Client: My target is the PolC-type DNA polymerase III of Corynebacterium, possibly just one domain: MFGLFQSKPKPTGALAQMPPWPAPSTPLDQLNLLAVDIETTGFDAKRDHLISIGWVPINGGEIQLSGAGYTVVKSEHTVGESATIHQLTDAMVAQGLEQQAALEAFLAALESRVLLAHFASLETSFLDVLCQKYFNAPLRAPVVDTFALERRHMERMGTYPRGEDLRLARVRERYGLPWYGNHNALSDALACAELYLALRVHTKANTLKALHNSQP

My starting design is this 65-residue minibinder: MLSFKRSVSDDPEVAEILLELFESTVEQNEDPDPDKPFRKFKIIEKDGKWVLVFDPSAKIYKRKR

Predicted structure:
């Protein structure tokens, strides 16, 4: 009977080789993050497919352009109407990296970094599915979510924002950041990285733990 | 304006995307809207690598017509 309750599976492969995540006590001016954006065929990680990943590293207060990455992920599934949003065609997706190779490139970039995203539940849900598929465990990275940070900030200022008020482009406009005309995963990852640094000006949090406590 | 001919990335596709992205913001620095300042980030070279540094007073690029 006791053997019927599973223990958590141990990660394998590239996920098992990941170094420790940043400690919760890490000061923000020493915190390393990876801004990440994905493009998918839809919003359901169990039914829809990852078709591209973009990432941009942040070291403390500096965006490391030399460490930025981008890849299309191979899929034999049609992109359908999602192409009107991310501008990736079936032909482009067919020529992408295999899923495991793309995931391994991403994990290498994520080593010892907090995952940073705008509305991060999308990224984490798709990455968890892939990590479970190829490495027997979810990603389990610490996460900072710029959507949640901005919502918290607006609520402290007495505003109850709608989801549309918290879209990446809308928040960037409010902070006086340039708009980027084409939306691919790399440009959106960079846009998220820039927004994080702008948002950080308003926070009293000095550590990763304190930053997590300021998110809903 | 500094040239990205010394590539911002060893990956040519990444370098092209980033170059096009930054070039697309050039005319935004001449936007007369006082509520949309575009001088929040400064592109600098540190130890042979390109970084963006947040500085509300910094100019990323300025053109005059």
């Amino acid at each position: 009977m006791f053997g019927l309750f599973q223990s958590k599976p141990k990660p394998t492969g590239a996920l098992a080789q990941m170094p420790p995540w940043p400690a919760p006590s890490t000061p923000l001016d020493q915190l390393n993050l990876l801004a990440v954006d994905i493009e998918t065929t839809g919003f359901d990680a169990k039914r829809d497919h990852l078709i591209s990943i973009g990432w941009v590293p942040i070291n403390g207060g500096e965006i490391q352009l030399s460490g930025a990455g981008y890849t299309v992920v191979k899929s034999e599934h049609t992109v359908g109407e999602s192409a009107t949003i991310h501008q990736l065609t079936d032909a482009m997706v067919a020529q992408g990296l295999e899923q495991q190779a793309a995931l391994e490139a991403f994990l290498a970039a994520l080593e010892s970094r907090v995952l940073l995203a705008h509305f991060a539940s999308l990224e984490t849900s798709f990455l968890d599915v892939l990590c479970q598929k190829y490495f027997n465990a979810p990603l389990r990275a610490p996460v900072v979510d710029t959507f949640a940070l901005e919502r918290r900030h607006m609520e402290r200022m007495g505003t109850y924002p709608r989801g549309e008020d918290l879209r990446l482009a809308r928040v960037r406009e409010r902070y006086g950041l340039p708009w980027y005309g084409n939306h691919n995963a790399l440009s959106d990852a960079l846009a998220c990285a820039e927004l994080y640094l702008a948002l950080r000006v308003h926070t009293k949090a000095n550590t990763l733990k304190a930053l997590h406590n300021s998110q809903p | 304006m500094l040239s990205f001919k010394r590539s911002v990335s060893d990956d040519p596709e990444v370098a092209e995307i980033l170059l096009e992205l930054f070039e697309s913001t050039v005319e935004q620095n001449e936007d007369p809207d006082p509520d949309k300042p575009f001088r929040k980030f400064k592109i600098i070279e540190k130890d042979g690598k390109w970084v963006l540094v947040f500085d509300p007073s910094a100019k990323i690029y300025k053109r005059k017509r």

How does it sit?

Consultant: Its first helix lies across the target's Tyr70, Tyr180, Leu186 and Leu190, while its second strand forms backbone hydrogen bonds with the target's Ile63 and Leu65. Every structure and outcome here is computed, not measured.

Client: The first step puts threonine in place of Pro32, phenylalanine in place of Pro37, isoleucine in place of Val51 and lysine in place of Leu52. Pro32 has no steady contact, Pro37 and Val51 graze the target, and Leu52 rests on its Ile63 and Leu65. Better, worse or the same?

Consultant: Predicted to be about the same, so the start stays. Lys52 keeps those contacts and forms a salt bridge with the target's Glu194, and Ile51 meets its Glu62 and Gln64, without net benefit.

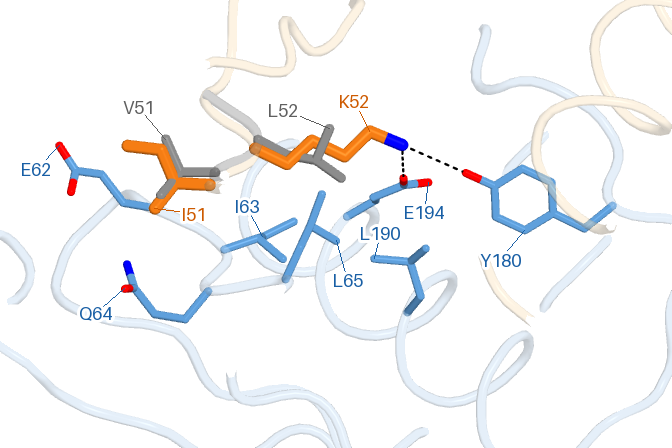
Lysine at 52 and isoleucine at 51 near the target's Glu62, Leu65 and Glu194, with old side chains gray, new ones orange and target residues blue. These views use one predicted model apiece and draw its polar contacts as dashes; the text follows the consensus of the predictions, so the two can differ.

Client: Phe54 touches the target's Leu197, Ala198 and Val201; Tyr61 has no steady contact. Does tyrosine in place of Phe54, with tryptophan in place of Tyr61, impair binding?

Consultant: No, predicted binding improves, making this the current lead. Tyr54 touches only Ala198 and Val201, and Trp61 finds no partner, so the contacts leave the gain unexplained.

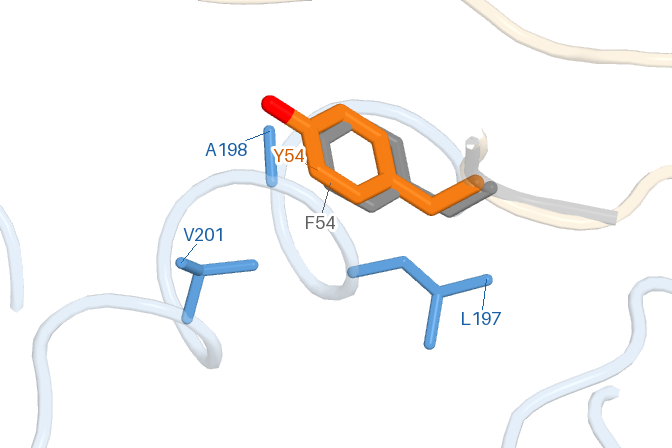
Tyrosine at 54 beside the target's Leu197, Ala198 and Val201.

Client: Your verdict on tyrosine in place of Glu13, alanine in place of both Ile17 and Lys46, and isoleucine in place of Val53? Glu13 touches the target's Tyr70, Ile17 its Tyr70, Asn184 and Leu186, and Lys46 its Glu62. Val53 is marginal.

Consultant: A large predicted hindrance. Tyr13 still meets Tyr70, but Ala17 hardly reaches Leu186, and the salt bridge from Lys46 disappears. Either loss could contribute.

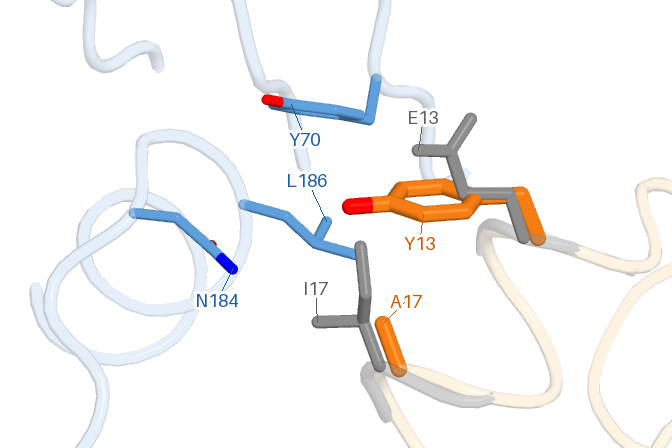
Alanine at 17 and tyrosine at 13 near the target's Tyr70, Asn184 and Leu186.

Client: Weaker or stronger: methionine in place of that same Ile17, plus serine in place of Thr25, which touches the target's Pro178 and Tyr180?

Consultant: Neither, by prediction, so the lead stays. Met17 still covers Tyr70 and Leu186, and Ser25 keeps Tyr180, which may be enough.

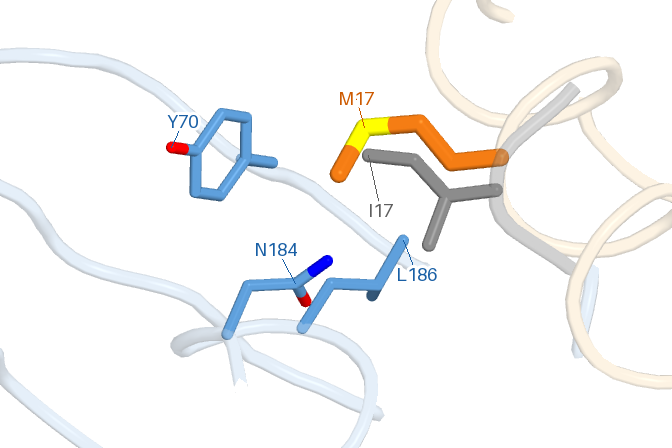
Methionine at 17 near the target's Tyr70, Asn184 and Leu186.

Client: Leu52 rests on the target's Ile63 and Leu65, and Tyr54 on its Ala198 and Val201. Does binding get worse or better with phenylalanine in place of Leu52 and glycine in place of Tyr54?

Consultant: Far worse, the predictions say, with no reliable binding arrangement. Phenylalanine might crowd the paired strands, while glycine removes a ring and can loosen a strand. I can't separate the two.

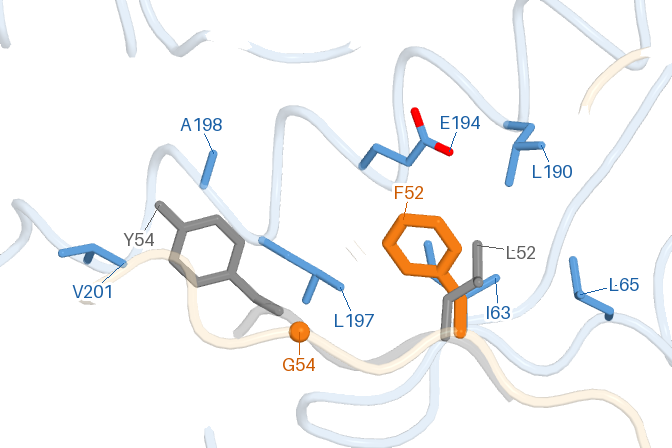
Phenylalanine at 52 and glycine at 54 with the target's Ile63, Leu65, Ala198 and Val201.

Client: Phe41 contacts the target's Leu177, Glu194 and Leu197; Ile60 brushes its Gly176. Is valine in place of Phe41, with proline in place of Ile60, better, worse or the same?

Consultant: Much the same in the model, and not kept. Val41 touches the target's Pro178 and Glu194, and Pro60 settles against Gly176. The binder's Tyr54 picks up Leu177 and Leu197, perhaps compensating for the missing ring.

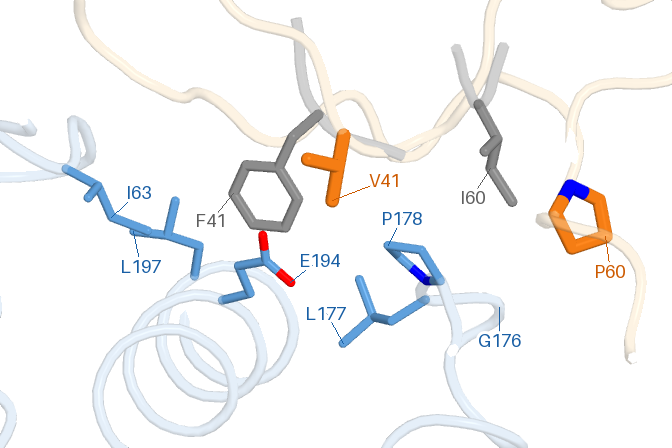
Valine at 41 and proline at 60 near the target's Gly176, Pro178 and Glu194.

Client: Thr25 lies on the target's Pro178 and Tyr180, and Arg39 skims its Gly176 and Leu177. Does isoleucine in place of Thr25, with histidine in place of Arg39, impair binding?

Consultant: No, predicted binding is left intact, and the lead stands. Ile25 keeps both partners and His39 remains peripheral, suggesting that position 25 can do without a hydroxyl.

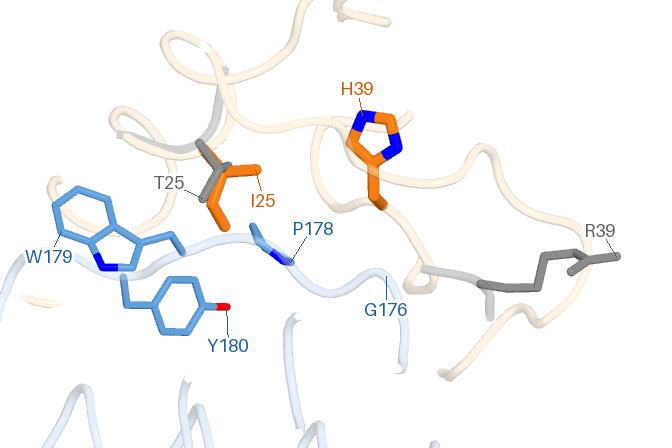
Isoleucine at 25 and histidine at 39 near the target's Gly176, Pro178 and Tyr180.

Client: Help or hindrance: glutamine in place of both Val14 and Lys36? Val14 sits against the target's Ala68, Gly69 and Leu186; Lys36 has no steady contact.

Consultant: A major hindrance, as computed. Gln14 retains Ala68 and Gly69 but loses Leu186, and the binder shifts, taking its Glu13 and Ile17 off the target's Tyr70. A longer, polar side chain probably suits this close fit poorly.

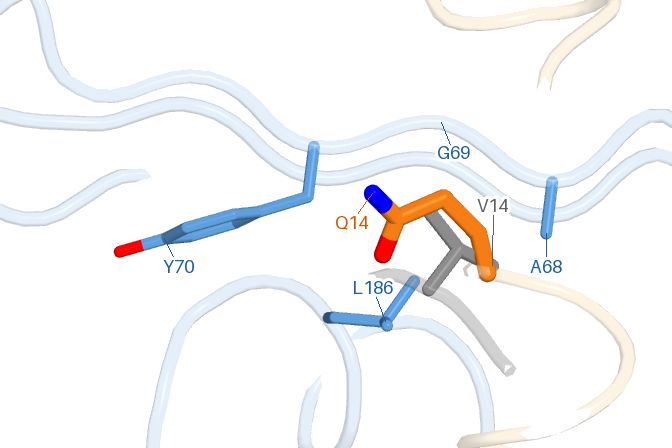
Glutamine at 14 beside the target's Ala68, Gly69, Tyr70 and Leu186.

Client: Weaker or stronger with methionine in place of Ile17, which touches the target's Tyr70, Asn184 and Leu186, and glutamate in place of the unengaged Lys36?

Consultant: Neither is expected, so nothing carries forward. Met17 again holds Tyr70 and Leu186. Position 36 tolerates a charge reversal, which points toward Gln14 as the previous step's problem.

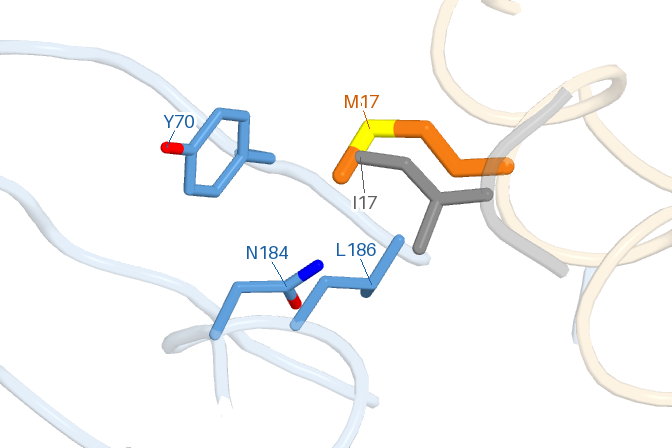
Methionine at 17 with the target's Tyr70, Asn184 and Leu186.

Client: Glu20 grazes the target's Asn182, and Phe22 lies against its Leu65 and Leu190. Worse or better with arginine in place of Glu20 and asparagine in place of Phe22?

Consultant: Worse, most likely, going by the prediction. Arg20 only brushes the target's Asn184, and Asn22 makes no lasting contact. Taking a hydrophobic ring away from two leucines is the plausible cost.

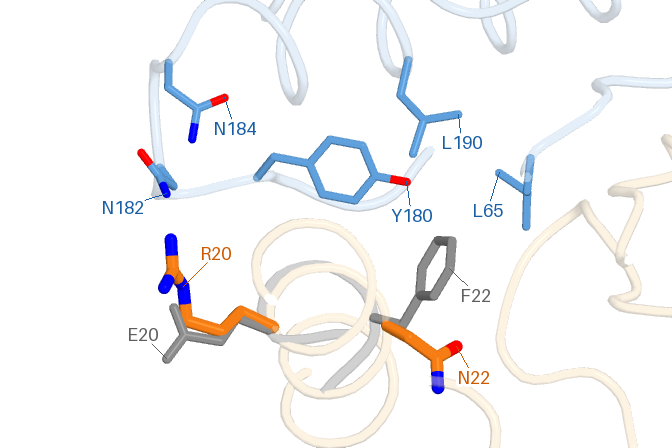
Asparagine at 22 and arginine at 20 near the target's Leu65, Asn182, Asn184 and Leu190.

Client: In the current lead, Val8 touches the target's Leu65 and Glu13 its Tyr70. Is glycine in place of Val8, with tyrosine in place of Glu13, better, worse or the same?

Consultant: Predicted to be worse. Neither new residue holds a contact, and the binder shifts, its Ile17 leaving the target's Tyr70 and Leu186. Glycine may loosen the loop, though Tyr13 could share responsibility.

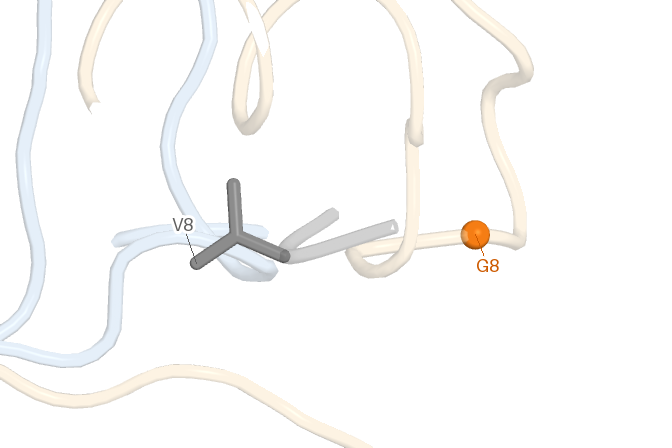
Glycine at 8, with the old binder overlaid on the new pose and no target residue close enough to draw.

Client: Does binding suffer with isoleucine in place of Leu21, serine in place of Thr25, valine in place of Phe41 and proline in place of Ile60? Leu21 touches the target's Tyr180 and Ser187, Thr25 its Pro178 and Tyr180, and Phe41 its Leu177, Glu194 and Leu197. Ile60 brushes its Gly176.

Consultant: No, predicted binding improves, and this becomes the current lead. Ile21 adds the target's Leu186 and Leu190, while the binder's Ser24 and Asn29 gain hydrogen bonds to the target's backbone at Gly181 and Trp179. The other three swaps appeared in neutral steps, so Ile21's wider hydrophobic contact is a tempting explanation, but they may act together.

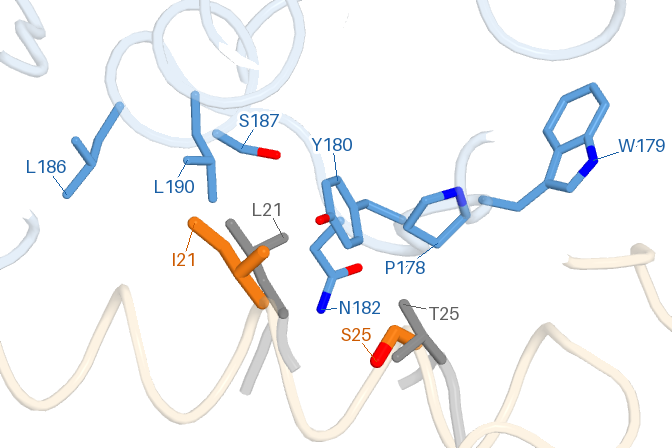
Isoleucine at 21 and serine at 25 near the target's Tyr180, Leu186, Ser187 and Leu190.

Client: Your verdict on tyrosine in place of Ile17 and phenylalanine in place of Leu52? Ile17 now touches the target's Tyr70 and Leu186, and Leu52 its Ile63 and Glu194.

Consultant: A severe predicted hindrance, leaving no trustworthy pose. Both designs with Phe52 fare this way, whereas flexible lysine was tolerated. That suggests the ring fits badly, although it never appears alone.

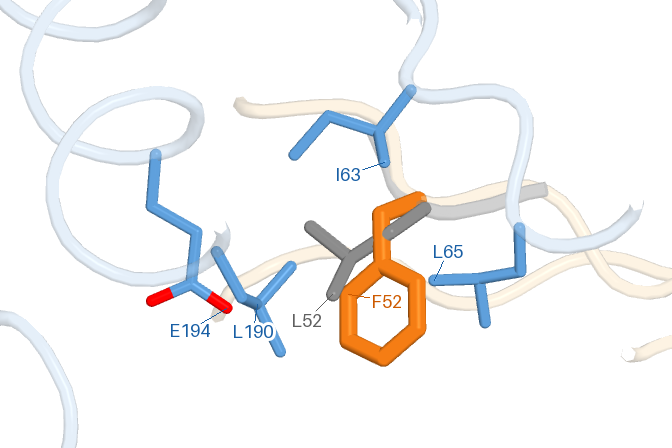
Phenylalanine at 52 with the target's Ile63, Leu65, Leu190 and Glu194.

Client: Val8 touches the target's Leu65. Trp61 now lies on its Leu177 and Pro178, with a backbone hydrogen bond to its Gly176. Weaker or stronger with leucine in place of Val8 and tyrosine in place of Trp61?

Consultant: Stronger, as modelled, so this is now the current lead. The restored Tyr61 keeps the same contacts, and Leu8 only grazes the target's Leu65 and Ser66. Those contacts don't account for the improvement.

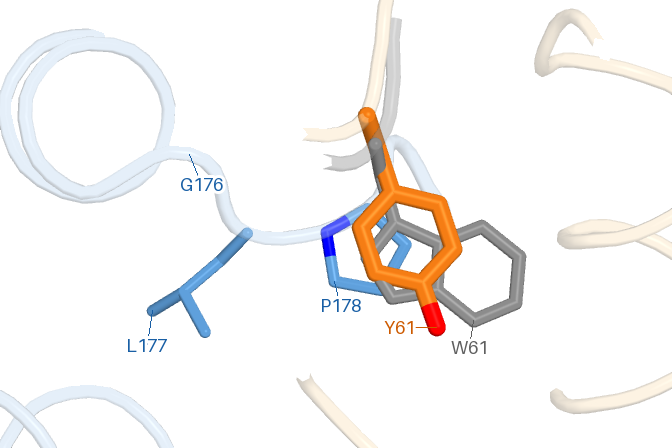
Tyrosine at 61 beside the target's Gly176, Leu177 and Pro178.

Client: Worse or better with tyrosine in place of both Val14 and Phe22, serine in place of Ile21 and methionine in place of Tyr61? Val14 touches the target's Ala68 and Gly69, Ile21 its Tyr180, Asn182, Leu186 and Ser187, Phe22 its Leu65 and Leu190, and Tyr61 its Gly176 through Pro178.

Consultant: Much worse, by prediction. Tyr14 gains the target's Tyr70 and Leu186, but Ser21 keeps only Tyr180, Tyr22 leaves both leucines, and Met61 loses Leu177. Lost hydrophobic packing probably outweighs any gain.

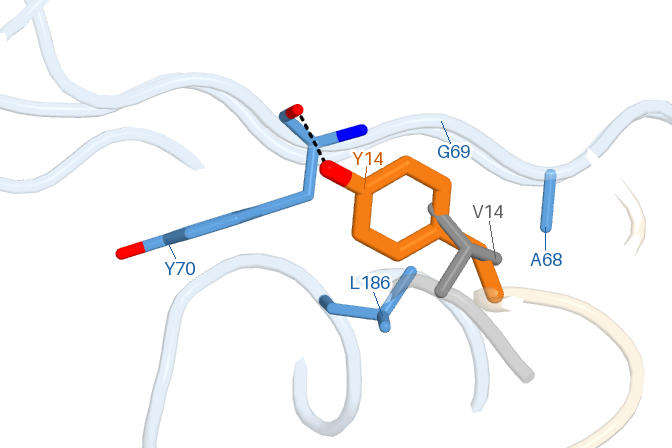
Tyrosine at 14 near the target's Ala68, Gly69, Tyr70 and Leu186.

Client: Which design comes out best overall?

Consultant: The current lead, carrying Leu8, Ile21, Ser25, Val41, Tyr54 and Pro60. It has a confidently modelled interface and far better predicted binding than the start: MLSFKRSLSDDPEVAEILLEIFESSVEQNEDPDPDKPFRKVKIIEKDGKWVLVYDPSAKPYKRKR

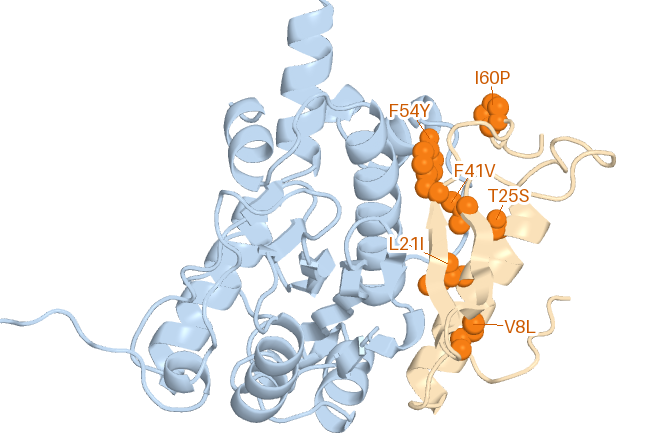
The final complex, target pale blue and binder pale orange, with side chains that differ from the start as orange spheres.

Client: So what does this target want?

Consultant: The predictions favor a hydrophobic helix face: small Val14 against the target's Ala68 and Gly69, isoleucine or methionine at 17 over its Tyr70 and Leu186, Ile21 by its Tyr180, and Phe22 on its Leu65 and Leu190. They also favor Trp50 and Leu52 pairing with the target's backbone at Leu65 and Ile63, Tyr54 against its Ala198 and Val201, Lys46 near its Glu62, and hydrogen bonds from Ser24 and Asn29 to its loop around Tyr180. Binder positions 25 and 36 look tolerant. With the caution that swaps came in groups, they argue against polar residues at 14, 21 and 22, alanine at 17, glycine at 8 or 54, and phenylalanine at 52.